Designing a helical minibinder against a DUF882 domain-containing protein from Motilimonas

This site on the Motilimonas DUF882 domain-containing protein posed a problem of mixed chemistry. Built mostly from loops and strands, it set aromatic and aliphatic side chains among charges of both signs and exposed backbone groups. A binder had to cover the greasy patches while offering partners to any polar groups it took away from water.

The target sequence was: MAVLNRRKFLFCSGVAAASSVIPNISQASSFVVPSSRILTLTSIHTGETAKCEYHNGDIYLDDGLSELNHICRDFRRNEAAMMDRVLYDKLNAILSKLNAEDASIKIVSGYRSPATNEMLRKRSGGVAKKSYHMKGQAIDFYVEGYSMRDVHKAAMSLRSGGVGRYRDFIHIDTGPTRAWG

The 65-residue starting binder was: SLRRELERALFMAKIALYQAESDYREGLEEKGFSPEEVERKVKEVKKKIDKIVKELEDLVEAILS

A model of the two together, with the target as the first chain:
């Protein structure tokens, strides 16, 4: 109940009562009451952690999004960008599928500034000129206490964007739906 | 402790190597290689990275033994 406001509590109570009198209410109970969306992100590079409500069940919250964007910033240049908020919704959905709503997500890479990307391209042939990380449209992460296999399966079940498994992290992006690993 | 320091250094090295694999894949995709060719090329790089990771793991284990 701590995550529900009074209106959501009354709505949930009404749905429960309706299930006692309306035939086939189980199909209606698939209507999920909008709820607060919270993420705990930690940067593996800076050690910074933020636990942020970024959506209150009604609207996205600018302060919460800004704090998550800060954690996901280009740590090499200390530059934040507007991350595609769909990435945060993907992370939240992945945790829900794992029954891990309280788990800490470790950020391996988020935003990559143009300067950082060009530096990496000069040092390693094959780095993309316009990485999804440069667009704020990719996150590499792992979930503390969960295997790469399980997180990958949860991410793939969203059937949206790119999803890749590496030995020590999972990649998600908001590009074409595709998967590897 | 030495163990913790070496284990963290190993973890960060592995992260860097797997991020390099990820960057290579993204570069191939940007260049327009087919999914099949991307997988073939990435598989070859992955073999080399896995070998390097194994060597790093063995080195850390030897130091700590």

All structures and outcomes here were computed rather than measured, so real binding may differ. The binder's first helix lay along the site, and each mutant was made from the best design so far and compared with it.

1. The first swap was K14Y, in the first helix, where binder Lys14 formed a salt bridge with target Asp168. Predicted binding was greatly reduced. The mutant could not be placed reliably on the target, so its contacts were unknown, but losing the positive charge beside Asp168 was a plausible cause.

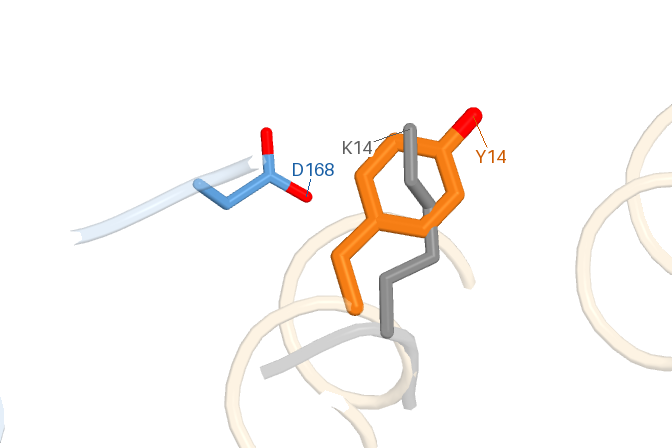
K14Y is overlaid on the earlier pose near target Asp168, with the old side chain gray, the new one orange and the target blue. These views use one predicted model apiece and draw its polar contacts as dashes; the text goes by what most predictions agree on, which may be fewer bonds.

2. E26D shortened binder Glu26, which rested against target Ala128 and Ser131 and hydrogen-bonded to Ser131 and the backbone of Tyr132. The modelled interaction became much weaker, and no dependable arrangement emerged. Aspartate kept the charge but was one methylene shorter, suggesting that reach mattered.

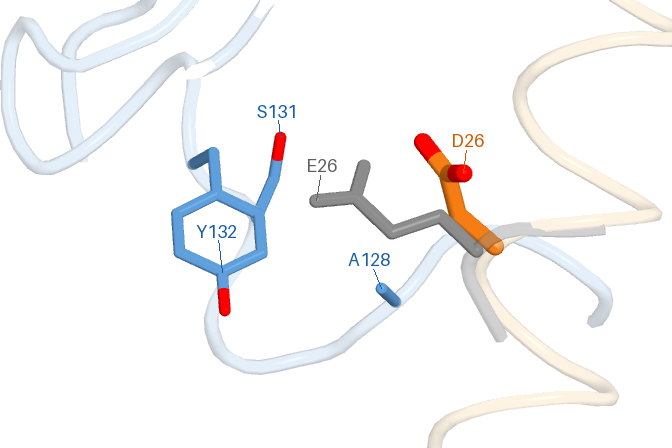
E26D is shown with target Ala128, Ser131 and Tyr132.

3. K14E reversed the charge of the binder lysine that paired with target Asp168. This mutant was predicted to bind far more weakly. Its placement was uncertain. Repulsion between the acids may have contributed, although loss of the salt bridge would account for both the tyrosine and glutamate results.

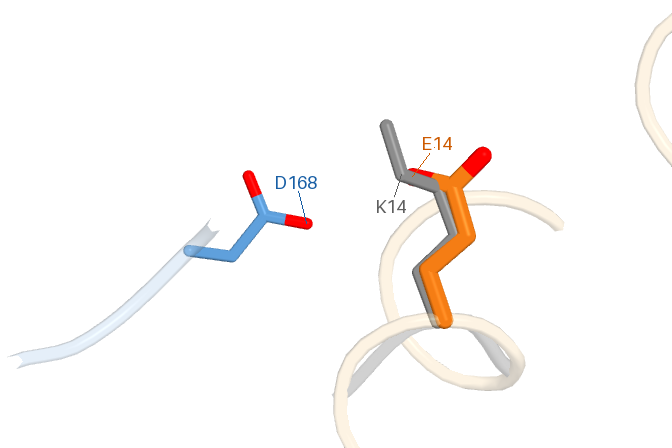
K14E is overlaid on the earlier pose beside target Asp168.

4. E26R put a long, positive side chain where the binder's glutamate had hydrogen-bonded to target Ser131 and Tyr132. Predicted binding fell sharply, leaving no trustworthy contacts to inspect. Arginine's side chain donates hydrogen bonds, so it probably could not replace an acceptor.

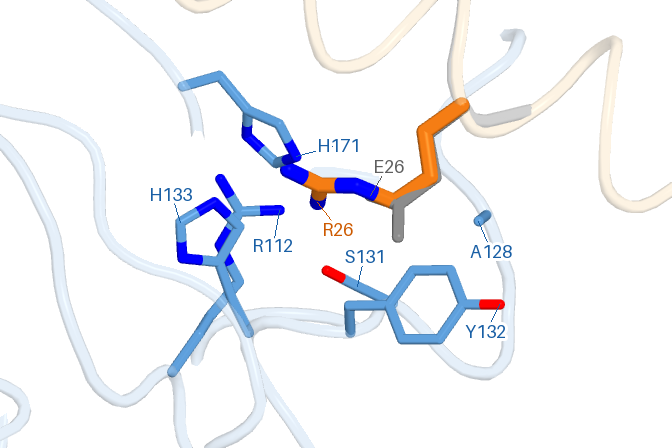
E26R is overlaid on the earlier pose among target Arg112, Ala128, Ser131, Tyr132, His133 and His171.

5. Y18W enlarged binder Tyr18, a first-helix residue lying against target Arg167, Asp168 and Phe169. The result was a far weaker modelled interaction with no clear binding position. The broader indole may have fitted this loop poorly.

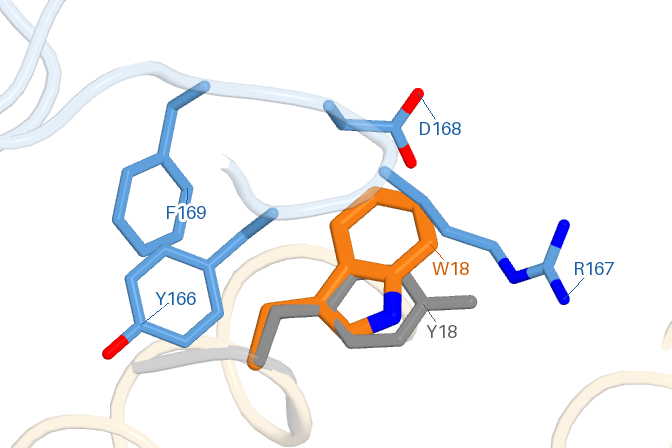
Y18W is overlaid on the earlier pose by target Tyr166, Arg167, Asp168 and Phe169.

6. F11K, Y18R and Q19E placed new charges along the first helix. Binder Phe11 had touched target Tyr142 and Asp168, Tyr18 the loop around Asp168, and Gln19 target Val108 and Phe169. Predicted binding was severely reduced, and the starting binder remained the best design so far. The complex was too uncertain to read. Burying charge against nonpolar surface may have been costly, but no single swap could be blamed.

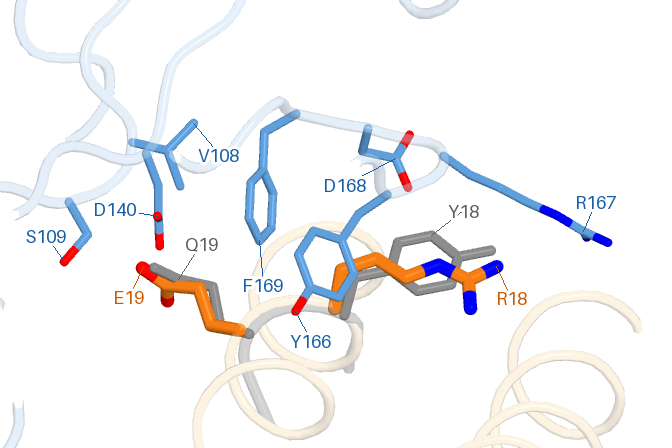
Y18R and Q19E are shown with target Val108, Ser109, Asp140 and Tyr166 through Phe169.

7. E39I replaced a glutamate in the binder's second helix that only grazed target Trp180. The mutant was predicted to bind more tightly, and the swap was carried forward. Ile39 made no persistent contact with the target, so the contacts did not explain the gain.

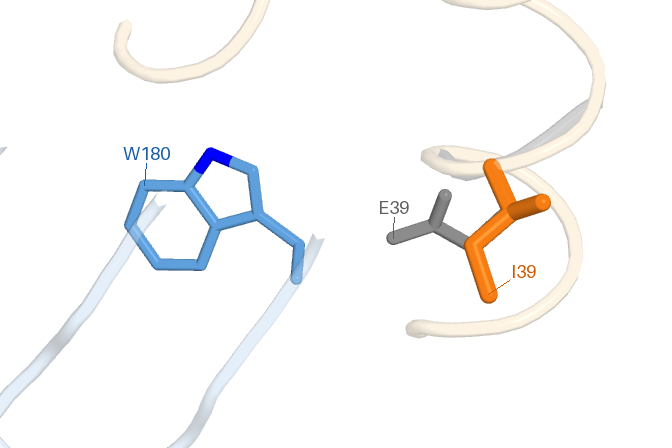
E39I is shown with target Trp180.

8. Y18R, now alone, replaced the binder tyrosine that lay against target Arg167, Asp168 and Phe169. Predicted binding improved, and this became the best design so far. Arg18 touched the same residues and added a salt bridge to Asp168, despite sitting near the positive Arg167, while binder Lys14 lost its own bridge to that aspartate. Arginine probably suited the loop because it could both cover the surface and pair with the acid, which tyrosine and tryptophan could not. The loss in mutant 6 therefore more likely arose from its other swaps or their combination.

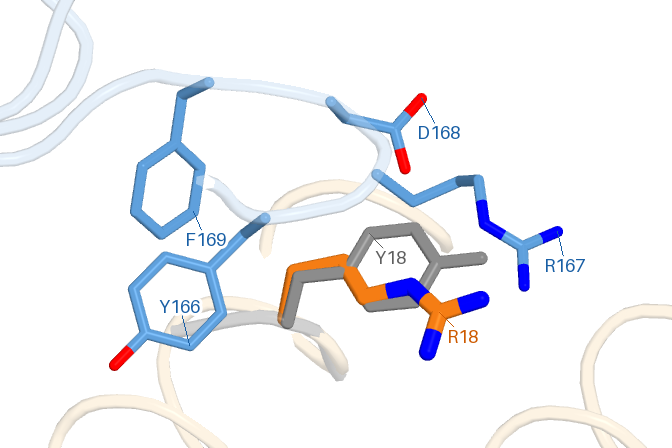
Y18R is shown against target Tyr166, Arg167, Asp168 and Phe169.

9. Y24H, V45F and E61K came together. Binder Tyr24 in the first helix had brushed target Gly126, while Val45 and Glu61 in the second had no regular target partners. The modelled interaction got stronger, and all three swaps were kept. His24 still only brushed Gly126, Phe45 and Lys61 gained no lasting contacts, and binder Asp50 lost its salt bridge to target Arg167. These changes neither explained the improvement nor singled out a swap.

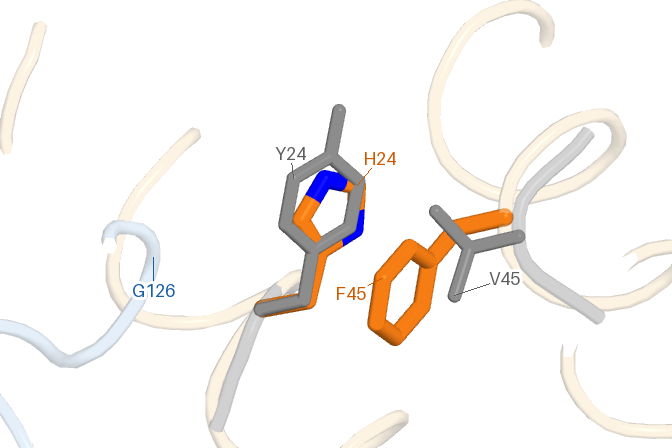
Y24H and V45F are shown with target Gly126.

10. E26Y introduced an aromatic ring where the binder's glutamate met target Ala128, Ser131 and Tyr132. Predicted binding dropped steeply, and the binder's position became unreliable. Together with the aspartate and arginine results, this suggested a need for a hydrogen-bond acceptor with glutamate's length and shape.

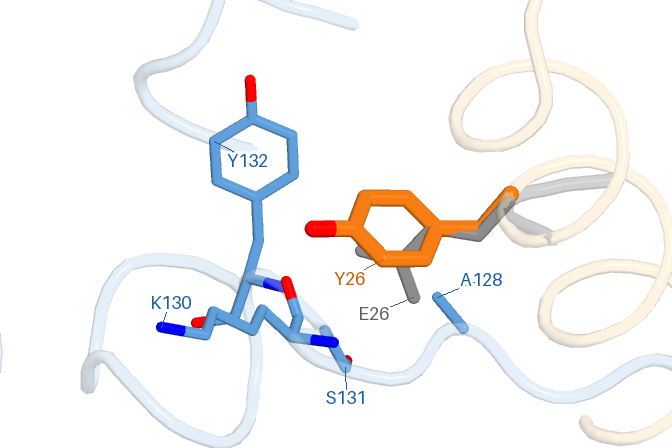
E26Y is overlaid on the earlier pose near target Ala128, Lys130, Ser131 and Tyr132.

11. F11V removed the binder ring that leaned on target Tyr142. This mutant was predicted to bind much more weakly. Val11 did not stay in contact with the target, and binder Arg8 lost its hydrogen bond to the backbone of target Ile44. The large ring probably helped seat this end of the helix.

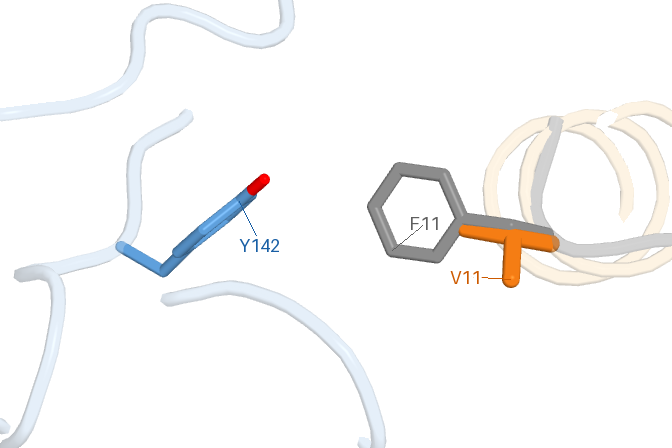
F11V is shown beside target Tyr142.

12. E36K, V42A and E44A altered second-helix binder residues that had no consistent contact with the target. Predicted binding was essentially unchanged, and the swaps were not kept. The new side chains also stayed out of the interface, which probably explained the tolerance.

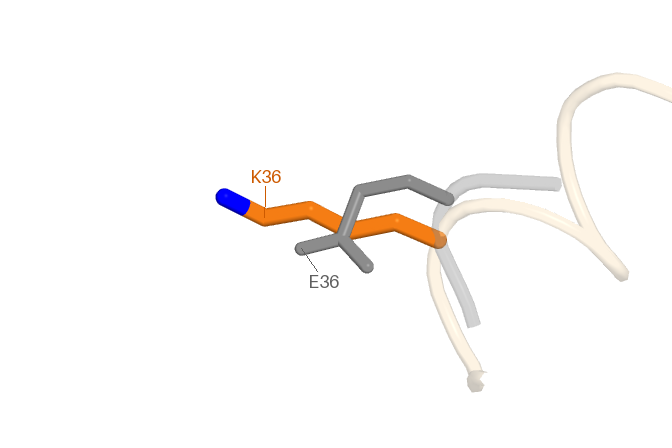
E36K is shown with no target residue near enough to draw.

13. E7K reversed a charge early in the first helix, where binder Glu7 had no regular target partner. The modelled interaction stayed about as strong, and Glu7 was retained. Lysine found no partner either, so the sign of this charge seemed to matter little.

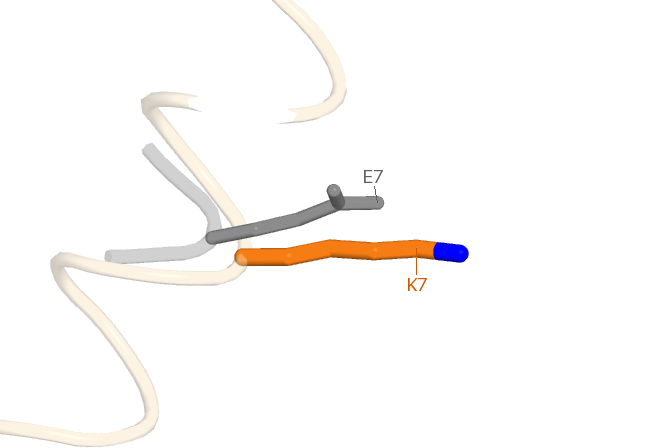
E7K is shown, with the target too distant to appear.

14. I15V, Q19H and K31E all fell in the first helix. Binder Ile15 had nestled against target Ile44 and Val108, Gln19 had met target Val108 and Phe169, and Lys31 had skimmed target Gly125. Predicted binding was greatly reduced. Val15 made only glancing contacts and Glu31 made no lasting ones, although His19 touched target Ser109 and Phe169 and hydrogen-bonded to Arg112 and Asp140. The new bonds may have failed to repay the lost hydrophobic packing, but the swaps were not tested separately.

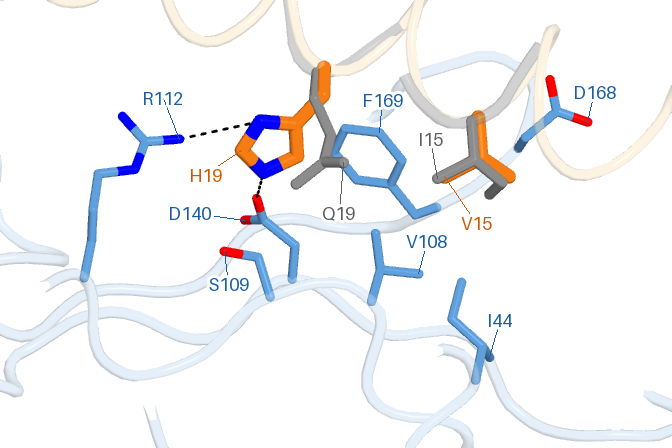
Q19H and I15V are shown with target Ile44, Val108, Ser109, Arg112, Asp140, Asp168 and Phe169.

15. V42A, on its own, trimmed a second-helix binder valine that lay outside the interface. Predicted binding hardly moved, and the swap was dropped. Ala42 likewise made no sustained target contact, consistent with mutant 12.

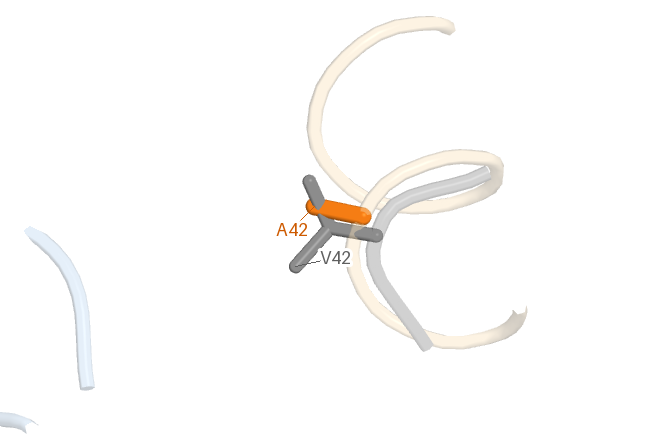
V42A is shown without any target residue in drawing range.

16. R18V, E21M and R25M made three charged first-helix residues nonpolar. Binder Arg18 had paired with target Asp168 and touched its neighbours, Glu21 had rested on target Tyr166, and Arg25 on target Trp180. The modelled interaction got weaker, and the swaps were discarded. Both methionines kept their aromatic partners, whereas Val18 touched Tyr166 and Phe169 and no longer engaged Arg167 or Asp168. The missing salt bridge was a likely cause, though its effect was not isolated.

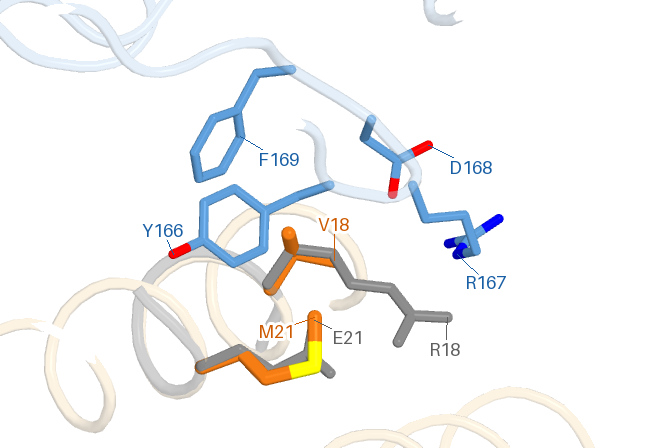
R18V and E21M are shown with target Tyr166, Arg167, Asp168 and Phe169.

The best design overall was mutant 9, carrying Y18R, Y24H, E39I, V45F and E61K. It was predicted to bind far more tightly than the starting binder, with a confidently modelled interface.

Its sequence was: SLRRELERALFMAKIALRQAESDHREGLEEKGFSPEEVIRKVKEFKKKIDKIVKELEDLVKAILS

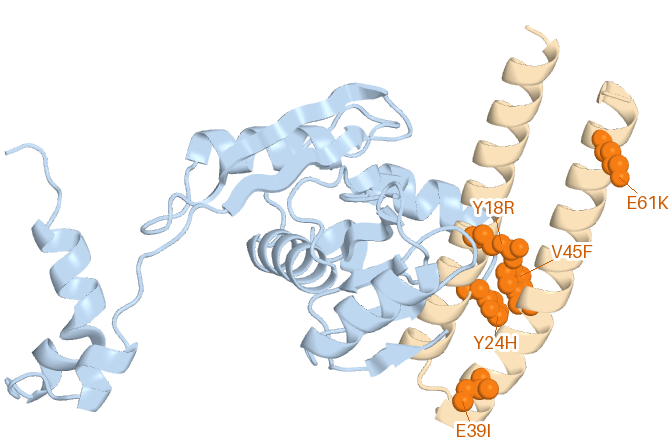
The final complex is shown with the target pale blue, the binder pale orange and the side chains that differ from the start as orange spheres.

The predictions favored a first helix that was hydrophobic toward one end and polar toward the other. At the hydrophobic end, binder Phe11 supplied a large ring against target Tyr142, Met12 and Ile15 covered the target patch of Ile44, His45 and Val108, and Arg8 bonded to the nearby backbone. In the middle, they favored a positive partner for target Asp168, best supplied by binder Arg18, while binder Gln19, Glu21, Ser22 and Arg25 covered the target's Phe169, Tyr166 and Trp180 rings.

At the polar end, glutamate was preferred at binder position 26 over every alternative tried, apparently for its hydrogen bonds to target Ser131 and Tyr132. Binder Asp23 and Glu29 paired with target Arg112 and Arg178, and Glu30 bonded to the backbone of target Lys129 and Lys130, although these three acids were never varied.

The predictions argued against shrinking binder Phe11, replacing Glu26, putting tryptophan at position 18 or leaving target Asp168 without a positive partner. Less certainly, they discouraged changes to binder Ile15 and Gln19. Positions outside the interface tolerated swaps and sometimes improved predicted binding, for reasons the contacts did not reveal.